# Mutating an antibody Fv against a flavodoxin-like protein

The target is a flavodoxin-like domain-containing protein from Methanomicrobiales.

Target sequence (residues cited without a prefix): MNLTIICASYTGTTYGIAEQIRNACGGEIIEIQSKDLLSRFVAFMARHSPGMNVRDTGSQPDNIDLSESDLVVIGTPVWGGKPVPAIRKALVALTGCRGKRAVIFATCGEKAGTTLQVLEKDLAAKGMIITGQFSLSKKEIEDGTLVAALIAKVQEEADKA

Starting Fv (heavy chain H: and light chain L:, each numbered sequentially): VH: QVQLVQSGAEVKKPGASVKVSCKAFGYTFTNFVIHWVRQAPGQGLEWVGWINPNNGKTNYAQKFQGRVTMTRDTSISTAYMELSRLRSDDTAVYYCARRFVKGIGLGIWGQGTMVTVSS VL: DIQMTQSPSSVSASVGDRVTIACRASESISKYLNWYQQRPGKAPQLLIYAADVLRSGVPSRFSGSGSGTDFTLTINSLQPEDFATYYCQQSSRDPYTFGGGTKLEIK

The two are predicted to dock like this:
């Protein structure tokens, strides 16, 4: 059972959820971050939340080949009601993903906008099957119920392989 | 495939003890808590308790405290529930079940073990 | 202990009907509410967890709703295989407690 977790994260919130999934279900995390988007995010945070740490991984993979993956998880922060552009670019370039099952999630302050719908459309265009989707606001992450439900959905799909 | 396989039916006299086994297949036994739930004939479901196979920690429903003991053998991926000082109202099907994660329901169930306590 | 009150205790319905089963917790359990189906002579099977998340392979005619203390299981367009007993169960804290069950019978 090979689980691949693909996420973008700039404050660490989305990556923290990806780690919880990996700790419970196993698998590998592939983190997506573009230097341009990081620079724009740093500028935004300097204006709106000075002193907050910003996660810098320094790279974005050119391609992700999912041929050896049995189950895929995709996570993104919500920017302007949509997935971060780096995650969308990475999804266009996926290979080996046709017919594979995916669970998707979005992390947001209050509202996810169209983020999950955009991810679903992008992944369906690649021939993937979405078996679960979760919108996780700051309050819902603090409550913990929906994060537990997300992990359970991933484990449920892993039990099928 | 993930499954739990339980030991066979038991018939006991009042005052005796019974030990039911639950063998796990297709997953890492120590990673998931095992719950025990019983069902008297024609009745609903009643929670007995759980065991954490990683460390052997248990939690029992107050009704069973002092009469139930849950153990495991990690070398054979098997959980056990022993109920002592049996009485006729302990007649039930006893299920083991694997919890998905803390706060989530019981996703994988054994087939059940009928325990009959006849006077 | 958290008491789970389930209603009705039984319902008679026809294929194609819509059936609604209610479950009430004695104190708030957030969304830590699960629904099980049990066919005669079989182990219970988890249908829904976290109040409204369908288990894989569960038909979309099943849905769950609620948060806090009041929860509902709905079956739209009842099928012959749906005649079974249904249980709600809270997983907010030990001991896990179940509703009394709802027996769904063919009319």
């Amino acid at each position: 059972m090979n689980l691949t977790i693909i996420c973008a994260s700039y404050t660490g919130t989305t990556y923290g959820i990806a780690e919880q999934i990996r700790n419970a279900c196993g698998g590998e995390i592939i983190e997506i971050q573009s230097k341009d988007l990081l620079s724009r995010f740093v500028a935004f945070m300097a204006r709106h939340s000075p002193g907050m740490n910003v996660r810098d991984t320094g790279s974005q993979p050119d391609n992700i080949d999912l041929s050896e993956s049995d189950l895929v998880v995709i996570g993104t922060p919500v920017w302007g009601g949509k997935p971060v552009p780096a995650i969308r670019k990475a999804l266009v370039a996926l290979t080996g993903c046709r017919g594979k099952r995916a669970v998707i999630f979005a992390t947001c302050g209050e509202k996810a906008g169209t983020t999950l719908q955009v991810l679903e459309k992008d992944l369906a265009a690649k021939g993937m099957i979405i078996t679960g989707q979760f919108s996780l606001s700051k309050k819902e992450i603090e409550d913990g119920t929906l994060v537990a439900a997300l992990i359970a959905k991933v484990q449920e799909e892993a039990d099928k392989a | 495939q993930v499954q739990l396989v339980q030991s066979g039916a038991e018939v006991k006299k009042p005052g005796a003890s019974v030990k039911v086994s639950c063998k796990a297949f297709g997953y890492t036994f120590t990673n998931f808590v095992i719950h025990w739930v019983r069902q008297a004939p024609g009745q609903g479901l009643e929670w007995v308790g759980w065991i954490n196979p990683n460390n052997g920690k248990t939690n029992y429903a107050q009704k069973f405290q002092g009469r139930v003991t849950m153990t495991r053998d990690t070398s054979i991926s098997t959980a056990y529930m022993e109920l002592s000082r049996l009485r006729s109202d302990d007649t039930a099907v006893y299920y083991c079940a694997r919890r998905f994660v803390k706060g989530i329901g019981l996703g994988i169930w054994g087939q059940g073990t009928m325990v009959t306590v006849s006077s | 202990d958290i008491q789970m009150t389930q209603s009705p205790s039984s319902v008679s319905a026809s294929v194609g009907d819509r059936v609604t089963i209610a479950c009430r917790a004695s104190e708030s359990i957030s969304k830590y509410l699960n629904w099980y189906q049990q066919r005669p002579g079989k182990a219970p099977q988890l249908l829904i967890y976290a109040a409204d998340v369908l288990r894989s392979g569960v038909p979309s005619r099943f849905s769950g709703s609620g948060s806090g203390t009041d929860f509902t299981l709905t079956i739209n367009s009842l099928q012959p295989e749906d005649f079974a007993t249904y249980y709600c169960q809270q997983s907010s804290r030990d001991p896990y407690t179940f509703g009394g069950g709802t027996k769904l019978e063919i009319k």

All structures and outcomes here are computed predictions, untested by experiment.

## 1. L:L54W + L:S56K

The CDR-L2 pair L:L54W + L:S56K is expected to hurt binding severely. In the starting design, the backbone of L:Leu54 hydrogen-bonds to Lys153. L:Ser56 rests against Glu156, bonds to it through its own backbone, and also hydrogen-bonds to Lys160. The variant cannot be placed reliably on the target. A new lysine near Lys160 could be repelled, or the tryptophan could distort the loop, but the two effects cannot be separated.

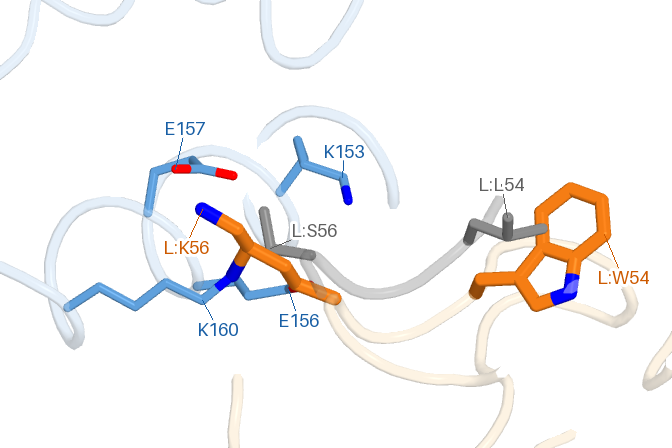
L:L54W + L:S56K near Lys153, Glu156, Glu157 and Lys160, with old side chains in gray, new ones in orange and target residues in blue. Dashes in these pictures mark polar contacts in a single prediction; only those that persist from model to model count as bonds in the text.

## 2. H:I104L

With H:I104L alone, predicted binding is sharply reduced. H:Ile104, in CDR-H3, lies against Ala148 and Ala152 on a target helix, and the leucine variant has no dependable binding mode. The two side chains are alike in size and hydrophobicity but branch at different carbons, so this flat alanine surface, or the loop covering it, probably depends on isoleucine's shape.

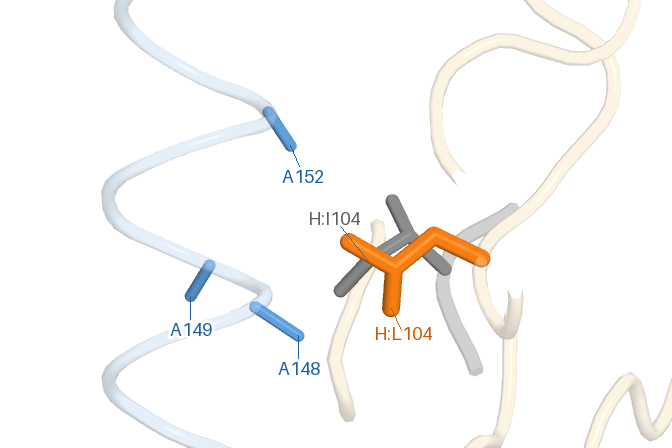
H:I104L with Ala148, Ala149 and Ala152.

## 3. H:R98S + L:L54I

The variant H:R98S + L:L54I underperforms the starting design in silico by a wide margin. H:Arg98 in CDR-H3 forms a salt bridge with Asp159, which a short, neutral serine cannot replace. The backbone bond from L:Leu54 to Lys153 could in principle survive a side-chain swap. That makes the lost charge the likelier cause, although the variant's placement is too uncertain to confirm it.

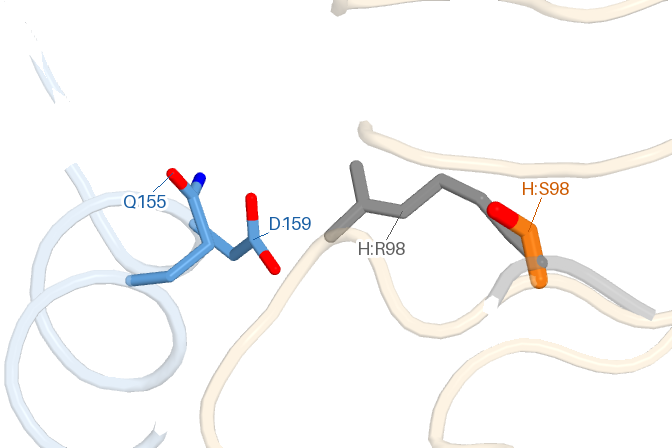
H:R98S near Gln155 and Asp159, with the variant overlaid on the earlier design's pose.

## 4. L:S30Y + L:Y49D

Combining L:S30Y + L:Y49D is predicted to destabilize the complex greatly. L:Ser30 in CDR-L1 hydrogen-bonds to Thr145. The framework residue L:Tyr49 spreads over Ala149, Ala152 and Lys153, with hydrogen bonds to Glu156 and the Lys153 backbone. No trustworthy arrangement emerges for the variant. Aspartate removes the ring and would bring negative charge near Glu156, a plausible penalty, though the bulky L:Tyr30 may contribute.

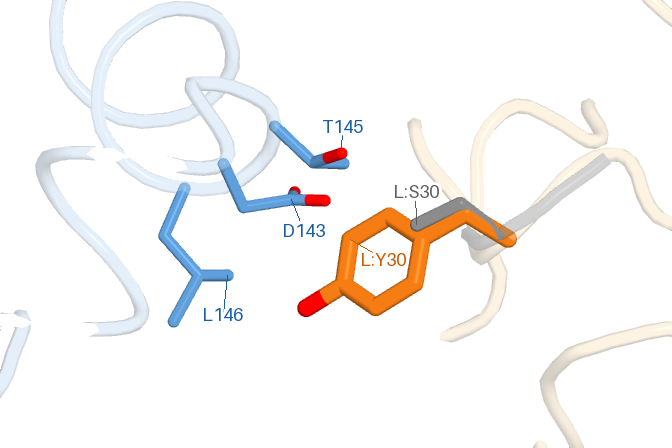
L:S30Y near Asp143, Thr145 and Leu146, with the variant superposed on the earlier design's pose.

## 5. H:R98H + L:R55K

Predicted binding falls steeply with H:R98H + L:R55K. The original arginines meet acidic residues: H:Arg98 pairs with Asp159, and L:Arg55 in CDR-L2 leans on Glu156. The new contacts cannot be assigned reliably. Lysine keeps its positive charge, whereas histidine is shorter and mostly neutral, so a weakened link to Asp159 is a reasonable but unisolated suspect.

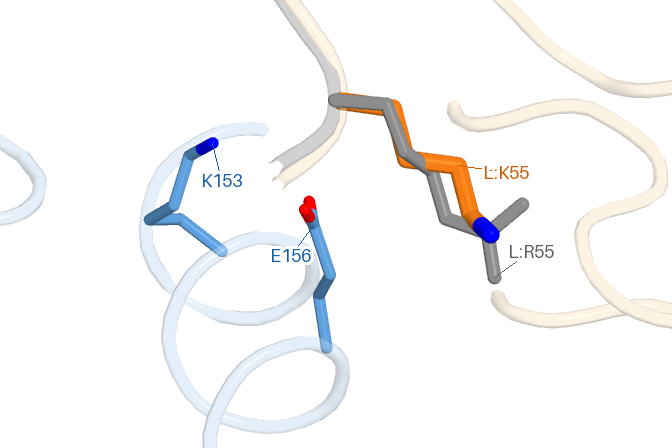
L:R55K near Lys153 and Glu156, with the variant placed on the earlier design's pose.

## 6. L:S30T

L:S30T leaves predicted binding essentially unchanged. Threonine keeps a hydroxyl group and hydrogen-bonds to Thr145 just as serine does. Its extra methyl group appears to be tolerated without adding anything, and the starting design remains the running best.

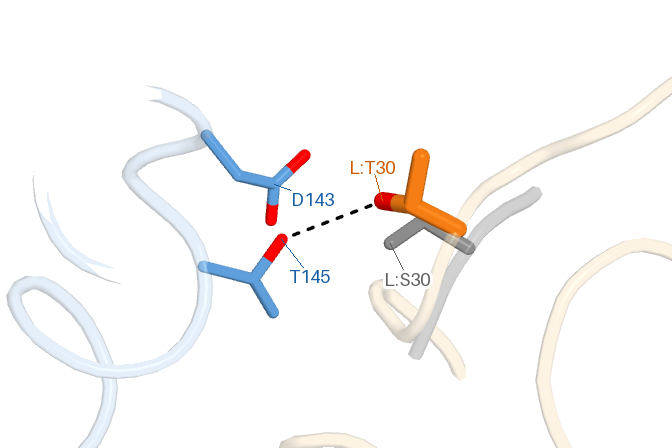
L:S30T beside Asp143 and Thr145.

## 7. H:N52D + H:N54K

The double mutation H:N52D + H:N54K outperforms the starting design in silico. Neither CDR-H2 position makes a lasting contact with the target, whether it holds a neutral asparagine or the new charged residue, so the contacts do not explain the gain. Both mutations are carried forward in the new running best.

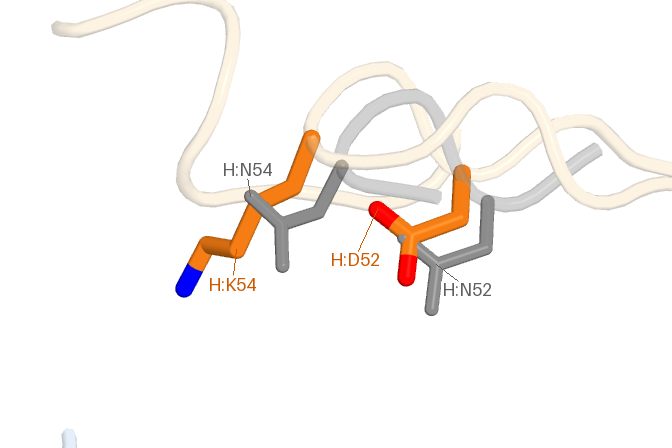
H:N52D + H:N54K, with no target residue near enough to be drawn.

## 8. H:V101M

Adding H:V101M is expected to hurt binding, and it is not kept. In the running best, H:Val101 of CDR-H3 nestles against Ala148, Ile151 and Ala152. Methionine still meets Ala148 and Ile151 but loses Ala152. A compact, branched side chain seems to fit this nonpolar patch better than a long, flexible one.

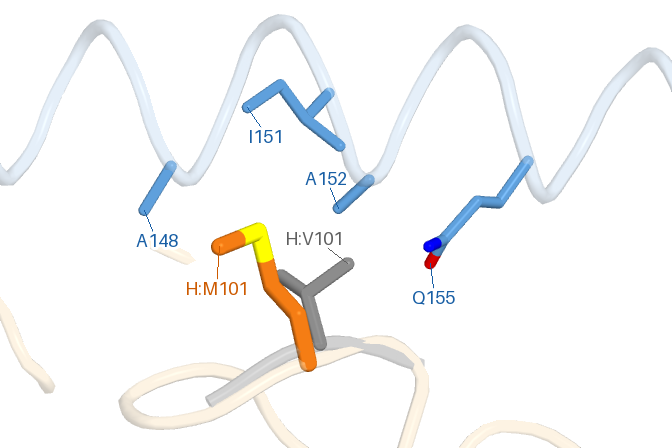
H:V101M with Ala148, Ile151, Ala152 and Gln155.

## 9. L:Y49V + L:R55V

For L:Y49V + L:R55V, predicted binding is greatly reduced. L:Tyr49 normally spans the helix from Ala149 to Glu156, and L:Arg55 also touches Glu156. With valines at both positions, the Fv has no well-defined place on the target. Valine offers little reach and no polar group, so the pair probably strips away both surface coverage and the partners of Glu156.

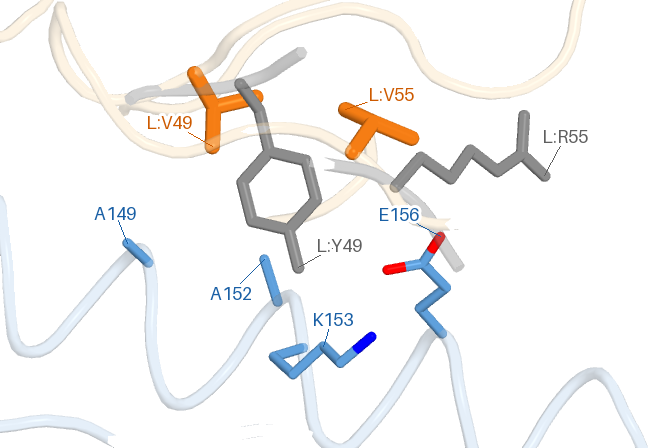
L:Y49V + L:R55V with Ala149, Ala152, Lys153 and Glu156.

## 10. L:Y32W + L:Y49N

L:Y32W + L:Y49N is predicted to destabilize the complex strongly. Beforehand, L:Tyr32 in CDR-L1 sits against Thr145 and L:Tyr49 covers Ala149, Ala152 and Lys153. Afterwards, the binding geometry is unresolved. Asparagine can hydrogen-bond but lacks a broad ring face, while tryptophan may be too large beside Thr145. Either could account for the loss.

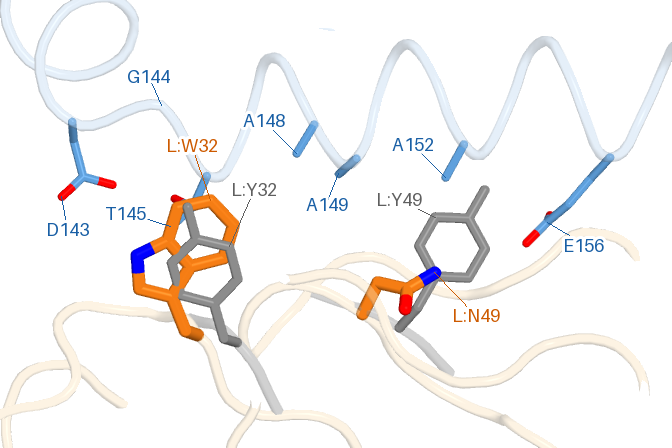
L:Y32W + L:Y49N with target residues including Asp143, Thr145, Ala149, Ala152 and Glu156.

## 11. H:R98N + L:A50Y

In silico, H:R98N + L:A50Y badly underperforms the running best. Asparagine cannot reproduce the salt bridge from H:Arg98 to Asp159. L:Ala50 in CDR-L2 only grazes Thr145 and Ala149, and there may be no room there for tyrosine. The variant yields no credible complex in which to check either idea.

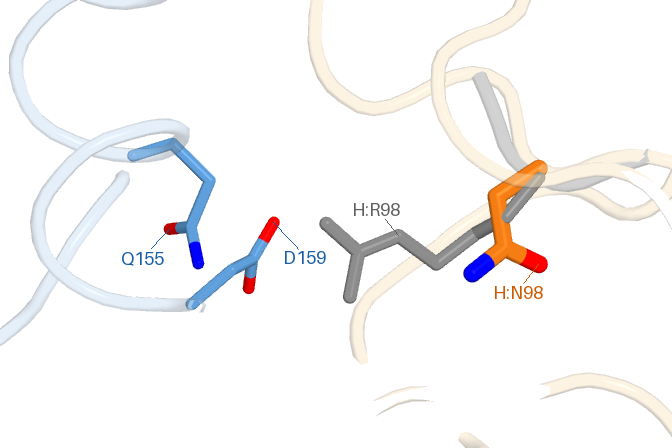
H:R98N near Gln155 and Asp159, with the variant aligned to the earlier design's pose.

## 12. L:S56Y

The single mutation L:S56Y is expected to hurt binding substantially. Tyrosine retains the backbone hydrogen bond and the contact with Glu156, but it merely lies against Lys160, where serine makes a hydrogen bond. Nearby, L:Val53 loses its contact with Phe134 on a target strand. The large ring may shift CDR-L2, which suggests that a small polar residue suits this position.

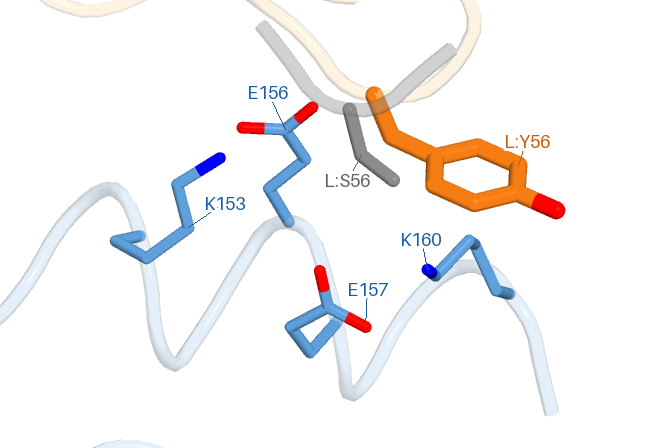
L:S56Y among Lys153, Glu156, Glu157 and Lys160.

## 13. H:F32D + L:K31L

With H:F32D + L:K31L, predicted binding is much reduced. H:Phe32 in CDR-H1 rests on Gln155, whereas aspartate makes no persistent contact. On the light chain, L:Leu31 keeps the lysine's contact with Thr145 and adds Leu146, and L:Tyr32 gains a hydrogen bond to Thr145. Losing the aromatic ring may outweigh these additions, though neither mutation is tested alone. New contacts do not guarantee a better design.

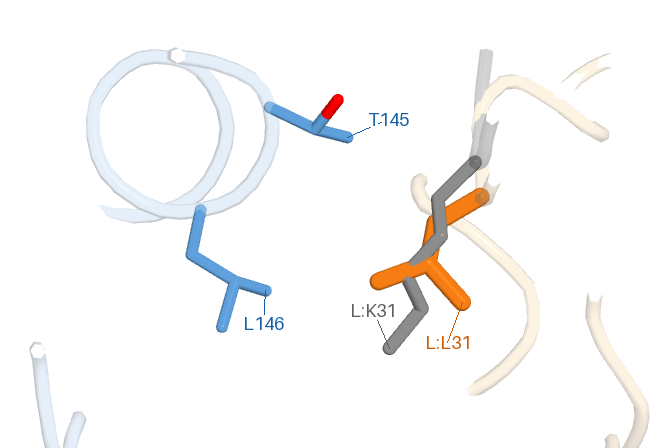
L:K31L beside Thr145 and Leu146.

## 14. L:Y32S

L:Y32S is predicted to stabilize the complex and joins the running best. Serine only brushes Thr145, where tyrosine sits against it, and L:Lys31 loses its contact with that residue too. Meanwhile, H:Phe100 gains contact with Gln155 and H:Ile104 with Ala149. One reading is that removing the ring lets CDR-H3 settle more closely onto the helix, so the benefit appears away from the mutation.

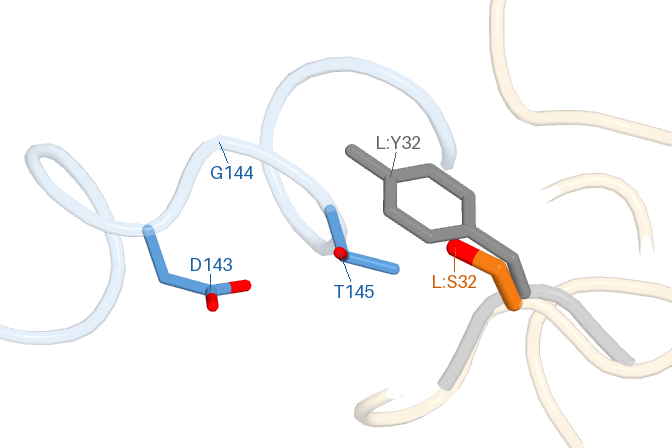
L:Y32S near Asp143, Gly144 and Thr145.

## 15. L:Y49W

Predicted binding stays about level with L:Y49W, so the running best keeps its tyrosine. Tryptophan still covers Ala149, Ala152 and Lys153 and touches Glu156, but trades tyrosine's hydrogen bonds for one to the Ala149 backbone. L:Ser56 gains hydrogen bonds to Lys153, Glu156 and Glu157, while L:Leu54 loses its backbone bond to Lys153. A broad aromatic face seems to matter more here than the exact bonding pattern.

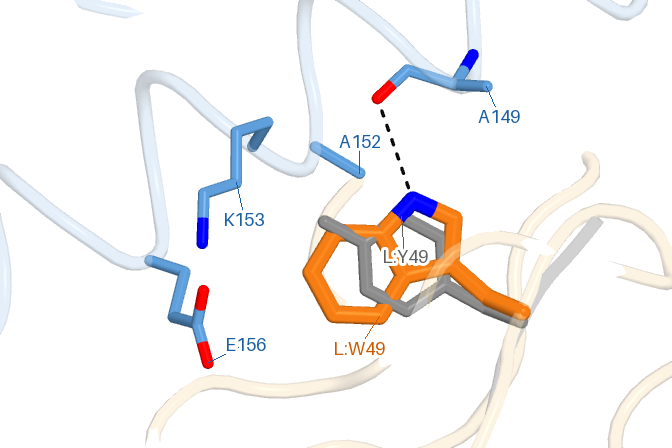
L:Y49W with Ala149, Ala152, Lys153 and Glu156.

## 16. L:S30E + L:A50L

The pair L:S30E + L:A50L underperforms heavily in silico. In the running best, L:Ser30 hydrogen-bonds to Asp143. Glutamate holds no stable contact, perhaps because the two acids repel. L:Leu50 presses against Ala148 and Ala149, where alanine only skims Ala149. At the same time, H:Val101 loses Ala148, and H:Ile104 loses Ala149 and Ala152. The leucine may be crowding CDR-H3 off the helix, although its effect is not isolated.

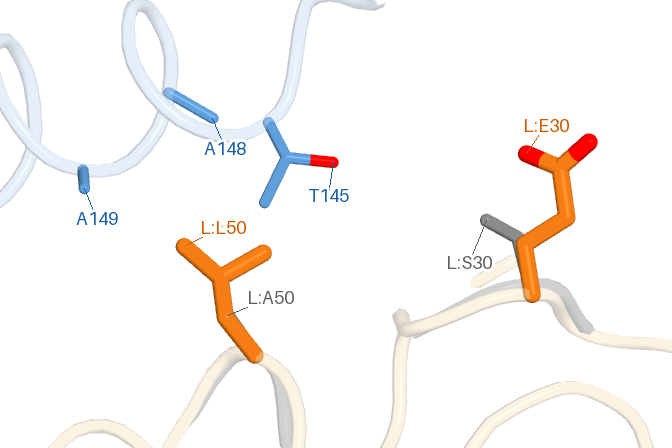
L:S30E + L:A50L near Thr145, Ala148 and Ala149, with the old binder overlaid on the new pose.

## 17. H:V33T + L:S32R

H:V33T + L:S32R is expected to help binding, and both mutations are kept. Where L:Ser32 hardly reaches Thr145, L:Arg32 lies along it and hydrogen-bonds to both Thr145 and the Asp143 backbone. H:Phe100 gives up its contact with Gln155. Neither H:Val33 nor H:Thr33, in CDR-H1, engages the target consistently. Arginine's flexible reach and hydrogen-bond donors offer the more visible explanation, but an indirect contribution from threonine remains possible.

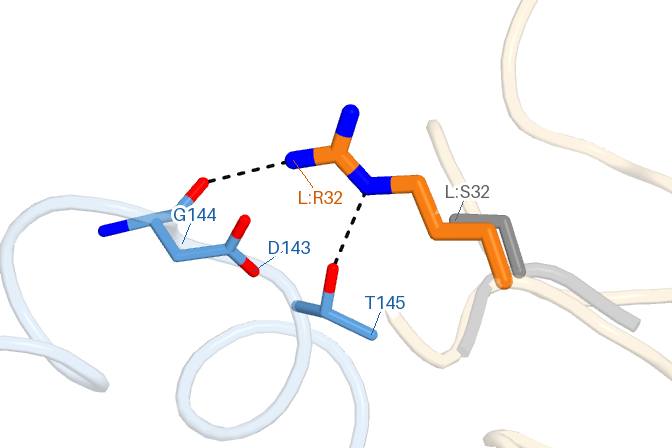
L:S32R near Asp143, Gly144 and Thr145.

## The final design and what the target favors

The best design overall carries H:V33T + H:N52D + H:N54K + L:Y32R relative to the start. It far outperforms the starting Fv in silico, and its interface is predicted with confidence.

Final sequence: VH: QVQLVQSGAEVKKPGASVKVSCKAFGYTFTNFTIHWVRQAPGQGLEWVGWIDPKNGKTNYAQKFQGRVTMTRDTSISTAYMELSRLRSDDTAVYYCARRFVKGIGLGIWGQGTMVTVSS VL: DIQMTQSPSSVSASVGDRVTIACRASESISKRLNWYQQRPGKAPQLLIYAADVLRSGVPSRFSGSGSGTDFTLTINSLQPEDFATYYCQQSSRDPYTFGGGTKLEIK

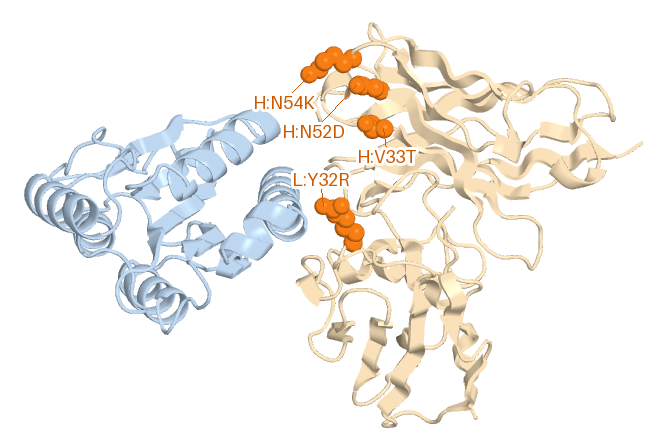
The whole final complex, with the target in pale blue, the binder in pale orange and side chains that differ from the start as orange spheres.

The predictions favor close-fitting nonpolar side chains on the helical face formed by Ala148, Ala149, Ile151 and Ala152. The β-branched H:Val101 and H:Ile104 are preferred to methionine and leucine, respectively. Beside them lie H:Phe100 and the ring of L:Tyr49, for which tryptophan serves about equally well.

Toward Gln155, Glu156, Asp159 and Lys160, the predictions favor keeping the aromatic H:Phe32, the small polar L:Ser56, and H:Arg98 and L:Arg55, which form salt bridges with Asp159 and Glu156 in the final model. Of these, only L:Ser56 is tested on its own.

Near Asp143 and Thr145, hydrogen-bond donors appear to suit the surface: a small hydroxyl residue such as L:Ser30, and the long L:Arg32. The retained heavy-chain mutations make no lasting target contact, and their individual roles are unknown.

The predictions argue against reshaping the aliphatic residues of CDR-H3 or putting a large ring in place of L:Ser56. More tentatively, because the evidence comes from paired mutations, they also disfavor enlarging L:Ala50, removing the ring of L:Tyr49 or H:Phe32, and neutralizing H:Arg98.